The target is the HTH-type transcriptional repressor ComR.

Target sequence: MGRPRNFEPDAVVERAMEAFWTYGYAGTSPARLAEATGIGKGSLYHAYGSKRQLFEQAIARYDRVGRENAARYLDRPGPVREVIRAFLYSLIDTDVAQPIRRGCLAVNTATELAGHDPEISRAVRDAQEHVVAELTQRLERAAREGDLTAGTDPRAAAEFVMNTLVGLRVMARVHDAPALHRIIDTALTAL

Starting binder sequence: MSELERMGAELEDLDPEAMESQVIDIGMEYPQEEAQRAVRERFPGGLESMSEDLRALARKYIIM

Computed backbone of the complex, before any changes:
């Protein structure tokens, strides 16, 4: 006999992720999670144990989706500065186009929770390191192709781009695309 | 007082549906040790001092 299919774990985690992204950790009550997921609070508790545990799965999902998106852009052929420009523009243009400008779940989480929460700090750090790893690989390829300024350390350049992206995701909550594009264009001159 | 302590103080006054909803909120939102401590402070006699309905819910969602 098959199990009930009224919720798929990935879909529940995705809907929970959307709620946490919109309202923050503290602002996402168990009732709000039930509403967002379509699953009663008792069933959420049974499946996930706690709000904290569900949130950790939401962060992990956000990280996986973000890594997949980064790879989709960063694997493209062409000059590395144009590849990274397209990646950063796409993220920023998506952010500013949203009816509610949510920014980046990982950055928001760091701001809300990381100071006294080592597990959340580690989760955010891991998510950021995954994107830095994708950037590093792309910049290493660029270095091998002679498409990166001589003497540039690909890892250090990737960390600089990630830092720039973090700031852009915060600014995208309140600034318009032209200002953010100018910041991106300026940052890329350092590559 | 903490939100958790306030919720605990009101539990036995609730109708059964509201009681279950609030016990689930406590179990889901708060660390288990913190939830257990708040319950022990409100009910120093332990599970035996709770109404039968609350005892069943506490076992399910908080204390077991």
């Amino acid at each position: 006999m098959g199990r009930p299919r009224n919720f798929e774990p990935d879909a529940v985690v995705e809907r929970a992720m959307e709620a946490f992204w919109t309202y923050g950790y503290a602002g996402t009550s168990p009732a709000r999670l039930a509403e967002a997921t379509g699953i009663g609070k008792g069933s959420l508790y049974h499946a996930y144990g706690s709000k904290r545990q569900l949130f950790e799965q939401a962060i992990a999902r956000y990280d996986r989706v973000g890594r997949e998106n980064a790879a989709r852009y960063l694997d493209r052929p062409g000059p590395v500065r144009e590849v990274i420009r397209a990646f950063l523009y796409s993220l920023i243009d998506t952010d500013v186009a949203q009816p509610i400008r949510r920014g980046c779940l990982a950055v928001n989480t760091a701001t809300e929770l990381a100071g006294h929460d080592p597990e959340i700090s580690r989760a955010v750090r891991d998510a950021q390191e995954h994107v830095v790893a994708e950037l590093t690989q792309r910049l290493e390829r660029a270095a091998r192709e002679g498409d990166l300024t001589a003497g540039t350390d690909p890892r250090a350049a990737a960390e600089f781009v990630m830092n720039t992206l973090v700031g852009l995701r915060v600014m995208a909550r309140v600034h318009d695309a032209p200002a953010l594009h100018r910041i991106i264009d300026t940052a890329l001159t350092a590559l | 007082m903490s939100e958790l302590e306030r919720m605990g103080a009101e539990l036995e006054d609730l109708d059964p549906e509201a009681m279950e909803s609030q016990v689930i909120d406590i179990g889901m939102e708060y660390p288990q040790e913190e939830a257990q401590r708040a319950v022990r402070e409100r009910f120093p006699g332990g599970l035996e001092s709770m109404s039968e309905d609350l005892r069943a819910l506490a076992r399910k969602y908080i204390i077991m």

All structures and effects on binding described here come from computation, not from measurement.

## Mutant 1: Ser21→Leu

Ser21→Leu, in helix 2 of the binder, gives a poorer predicted binder than the starting design, which serves as the reference. The mutation exchanges a small side chain that can form hydrogen bonds for a larger, nonpolar one. Neither sequence can be placed reliably on the target, so the loss cannot be traced to a particular contact. Ser21 stays.

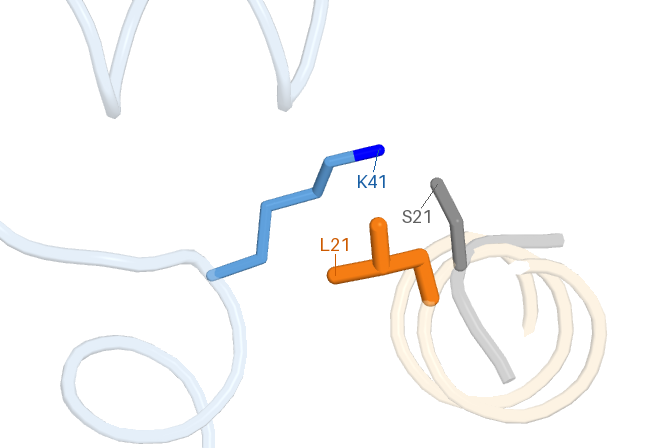
Ser21→Leu near target Lys41, with the old side chain in gray, the new one in orange and the target residue in blue. Here and below, any dashes link polar atoms that lie close in one sampled model; the discussion ignores those that don't recur across predictions.

## Mutant 2: Tyr61→Asp

With Tyr61→Asp in the binder's helix 4, predicted affinity decreases. A broad aromatic ring gives way to a short carboxylate that is costly to bury. Lost packing surface is one possible cause, but the binding mode is uncertain both before and after. The reference is unchanged.

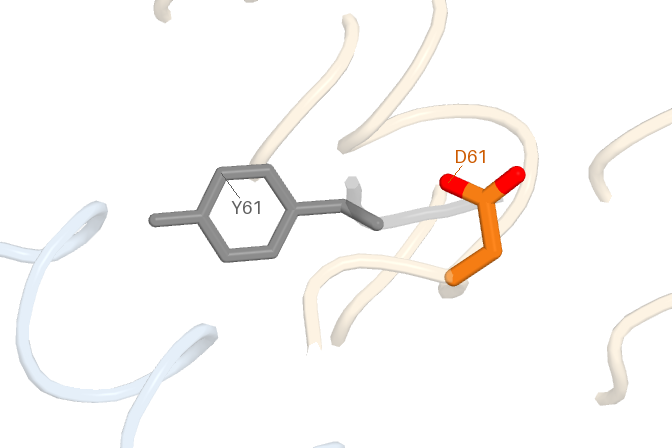
Tyr61→Asp, with the old binder superimposed on the new pose and no target residue near enough to draw.

## Mutant 3: Ile24→Arg

Ile24→Arg in helix 2 brings a predicted loss and is set aside. Isoleucine is compact and hydrophobic, whereas arginine is long, flexible and positively charged. Either size or charge could be responsible, and without a dependable model of the complex the two cannot be separated.

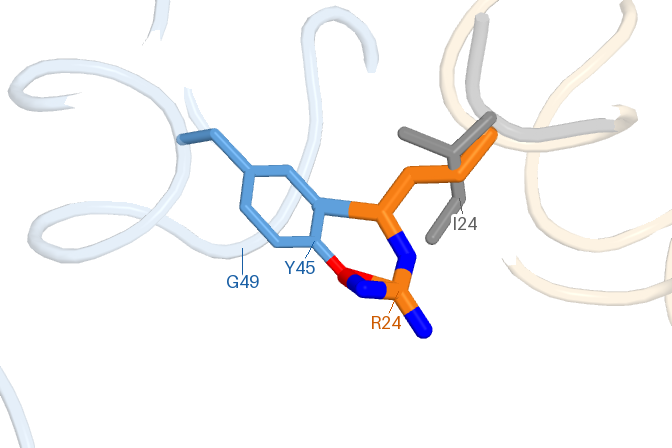
Ile24→Arg beside target Tyr45 and Gly49, with the old binder overlaid on the new pose.

## Mutant 4: Glu29→Tyr

The mutant carrying Glu29→Tyr, farther along helix 2, is a poorer predicted binder. It gives up a negative charge for an aromatic ring, which suggests that the charge may be useful. The binder's placement remains too uncertain to identify a partner for it. Glu29 is retained.

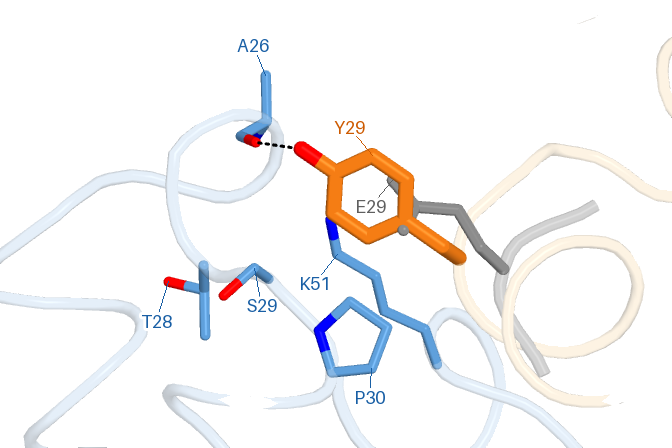
Glu29→Tyr with target Ala26, Thr28, Ser29, Pro30 and Lys51.

## Mutant 5: Tyr61→Leu

Tyr61→Leu in helix 4 decreases predicted affinity, and the starting design remains the reference. Leucine preserves hydrophobic character but lacks the flat ring and hydroxyl of tyrosine. There are no trustworthy contacts to compare, though the result suggests that hydrophobicity alone is not what this position needs.

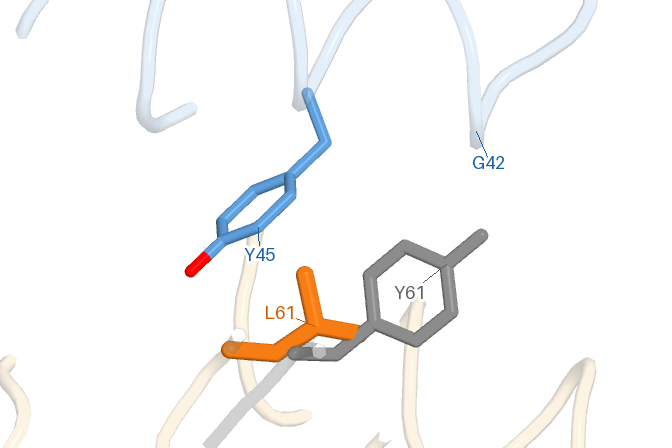
Tyr61→Leu near target Gly42 and Tyr45.

## Mutant 6: Ile24→Trp

Ile24→Trp in helix 2 produces a predicted loss, again without a well-defined binding mode. Tryptophan and arginine differ greatly in chemistry, yet both are larger than isoleucine and both fare worse. A reasonable inference is that binder position 24 has limited room. Isoleucine stays.

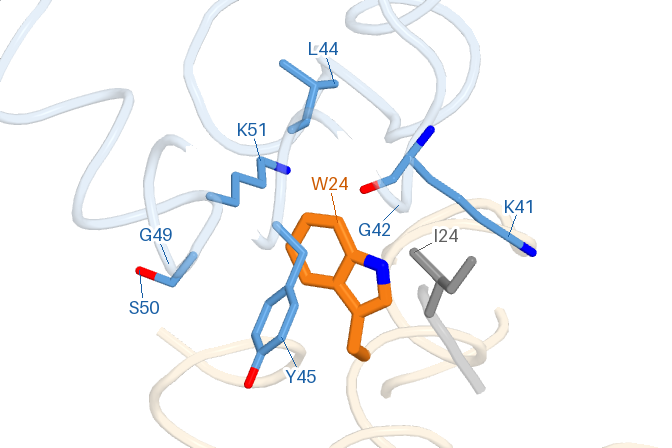
Ile24→Trp among target Lys41, Gly42, Leu44, Tyr45, Gly49, Ser50 and Lys51.

## Mutant 7: Tyr61→Val

After Tyr61→Val in helix 4, predicted affinity is essentially unchanged, and the mutation is not adopted. Valine also lacks the ring, so removal of the ring cannot by itself account for the aspartate and leucine results. With the complex still unresolved, no contact explains why valine is tolerated.

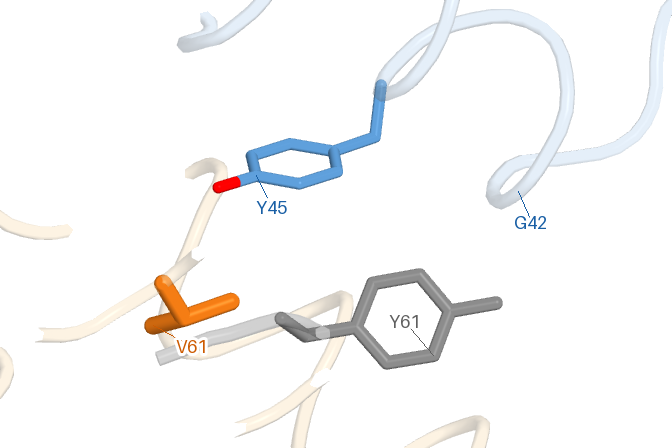
Tyr61→Val beside target Gly42 and Tyr45.

## Mutant 8: Lys60→Glu

Lys60→Glu reverses a charge in helix 4 and yields a far better predicted binder. Where the reference has no reliable placement, the mutant adopts a defined one, with Glu60 hydrogen-bonding to target His46 and packing against it.

A carboxylate can accept a hydrogen bond from the histidine ring, and would also be attracted to any positive charge the ring carries. Lysine is probably a poor match for this site, which also includes target Lys41 and Lys51. The gain may therefore reflect both a new interaction and relief from repulsion. This mutant becomes the reference.

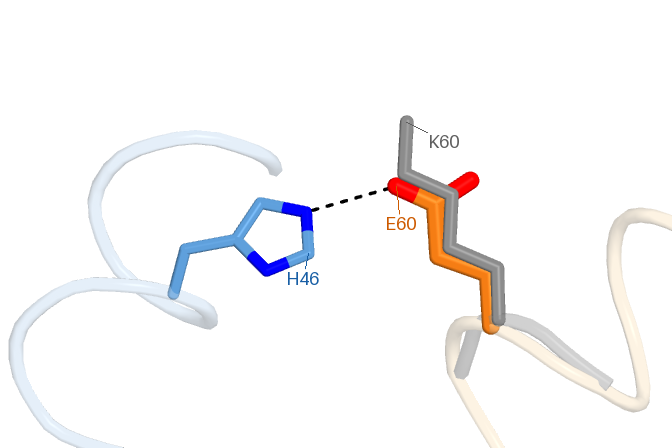
Lys60→Glu next to target His46.

## Mutant 9: Ile63→Lys

The modelled interface improves with Ile63→Lys, in the loop at the binder's C-terminus. Ile63 only grazes target Tyr45, while Lys63 rests against it. Although lysine is classed as charged, its four methylene groups can lie along an aromatic ring and leave the amino group in water. That longer reach plausibly explains the gain. Lys63 joins Glu60 in the reference.

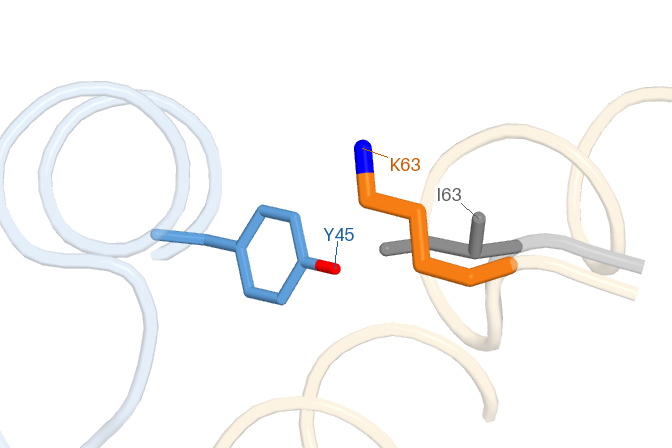
Ile63→Lys beside target Tyr45.

## Mutant 10: Met28→Ile

Met28→Ile in helix 2 causes a large predicted loss. In the reference, Met28 nestles among target Pro30, Lys41, Leu44, Tyr45 and Lys51, and its backbone forms a hydrogen bond with that of Lys51. With isoleucine, the binder no longer has a defined position on the target.

Both residues are hydrophobic and similar in volume, so shape is the likely cause. Methionine is unbranched and can bend into a recess, whereas isoleucine is shorter and branches next to the backbone. Met28 is kept.

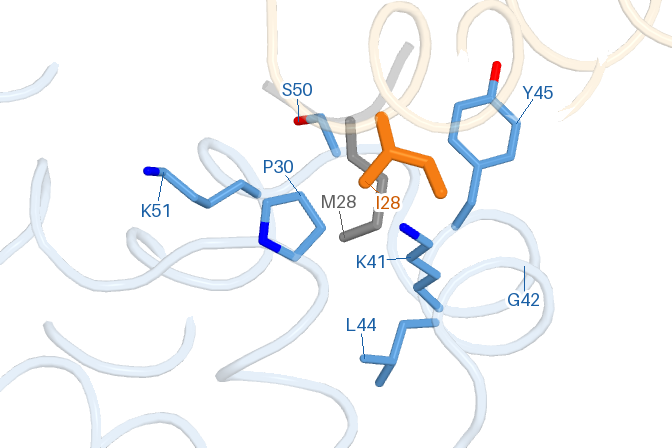
Met28→Ile, with the mutant superimposed on the earlier pose, amid target Pro30, Lys41, Gly42, Leu44, Tyr45, Ser50 and Lys51.

## Mutant 11: Gly27→Glu

Predicted affinity decreases sharply with Gly27→Glu in helix 2. Gly27 makes only glancing contact with target Tyr45, Gly49 and Ser50, yet the mutant loses its reliable binding mode. Having no side chain probably lets this part of the helix approach the target closely, and glutamate would add both bulk and charge to a narrow gap. A light contact need not mean spare room. The reference keeps Gly27.

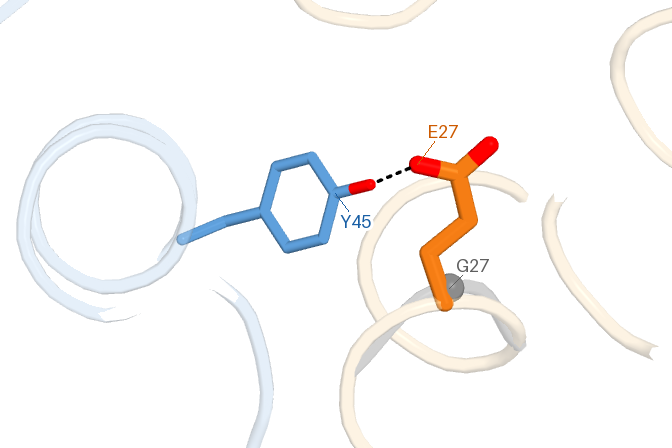
Gly27→Glu near target Tyr45.

## Mutant 12: Gly8→Val

Gly8→Val, in helix 1, makes a better predicted binder. Neither residue touches the target consistently, so contacts do not explain the gain. Glycine's flexibility tends to destabilize helices, and valine may steady the helix or add packing within the binder. Val8 is carried forward with Glu60 and Lys63.

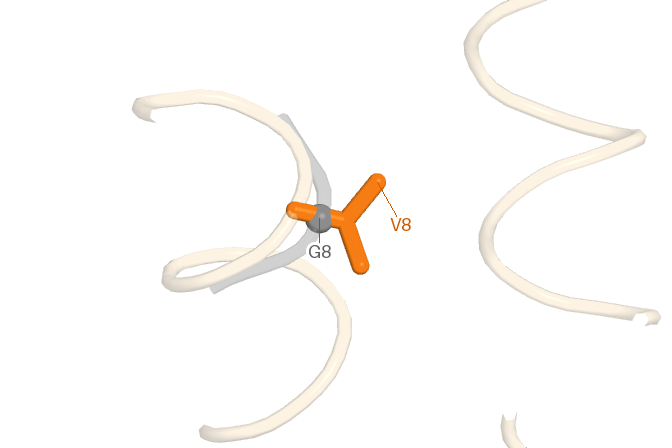
Gly8→Val, with no target residue close enough to show.

## Mutant 13: Ile62→Ala

With Ile62→Ala in helix 4, the modelled interface deteriorates markedly. Ile62 merely brushes target Tyr45 and Ala62 has no persistent target contact, but interactions shift elsewhere. Binder Met28 loses its packing against target Lys41 and gains packing against Ser50 and Lys51. Binder Glu29 comes to lie against target Pro30, and the backbone hydrogen bond linking binder Tyr61 to target Tyr45 disappears.

These changes span two binder helices, suggesting that the bulk of Ile62 helps hold the binding surface in register. The added contacts evidently do not compensate, and Ile62 stays.

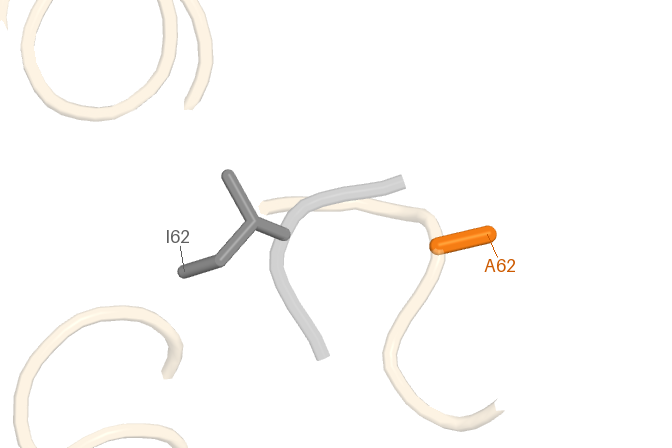
Ile62→Ala, with the old binder overlaid on the new pose and no target residue within drawing range.

## Mutant 14: Glu41→Arg

Glu41→Arg in the binder's helix 3 leaves predicted affinity about the same. Neither side chain maintains contact with the target, which probably explains why this charge reversal matters so much less than the one at binder position 60. The reference does not change.

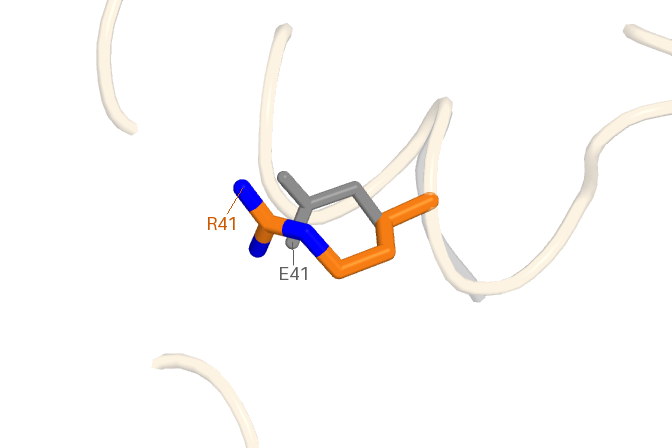
Binder Glu41→Arg, with no target residue near enough to appear.

## Mutant 15: Asp25→Phe

Asp25→Phe in helix 2 gives a much poorer predicted binder. Asp25 forms a salt bridge with target Lys41, whereas the mutant cannot be placed with confidence. Phenylalanine removes the complementary charge and introduces a bulky ring, and either change could contribute. The mutation is rejected.

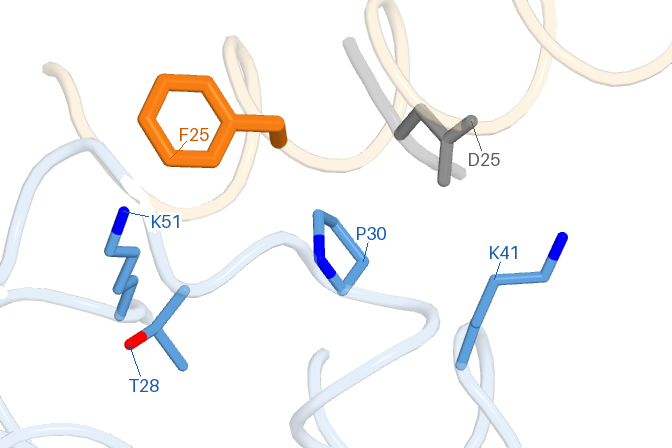
Asp25→Phe with target Thr28, Pro30, Lys41 and Lys51.

## What the predictions favor

The best design combines Gly8→Val, Lys60→Glu and Ile63→Lys. It is a far better predicted binder than the starting design, and its interface is modelled with confidence.

Final binder sequence: MSELERMVAELEDLDPEAMESQVIDIGMEYPQEEAQRAVRERFPGGLESMSEDLRALAREYIKM

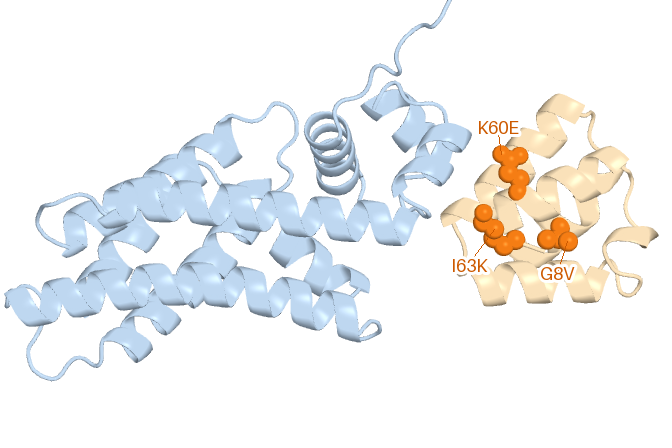
The whole final complex, with the target in pale blue, the binder in pale orange and the side chains that differ from the start as orange spheres.

Helix 2 supplies much of the modelled interface. The predictions favor a flexible, unbranched hydrophobic residue at binder position 28, where methionine fits among target Pro30, Lys41, Leu44 and Tyr45 and makes a backbone hydrogen bond with Lys51. Acidic side chains flank it, with Asp25 and Glu29 forming salt bridges to target Lys41 and Lys51, respectively. The small, polar Ser21 hydrogen-bonds to target Lys41, and the medium-sized Ile24 lies against Lys41 and Gly42. These contacts offer a plausible reading of the losses at positions 21, 24 and 29, although those mutants were assessed on a binder with no settled placement.

Helix 4 and the following loop complete the site. Here the predictions favor a carboxylate at position 60 for target His46 and a long side chain at 63 for target Tyr45. Binder Tyr61 sits against target Gly42, Tyr45 and His46. None of its tested replacements does better, though valine is comparable in the starting design. Valine at 8 and isoleucine at 62 are also preferred, possibly because they support the binder's fold.

The changes most damaging to predicted binding are isoleucine in place of Met28, a bulky charged residue in place of Gly27, an aromatic ring in place of Asp25 and truncation of Ile62. The predictions also advise against lysine at position 60, larger side chains at 21 and 24, tyrosine at 29, and aspartate or leucine at 61.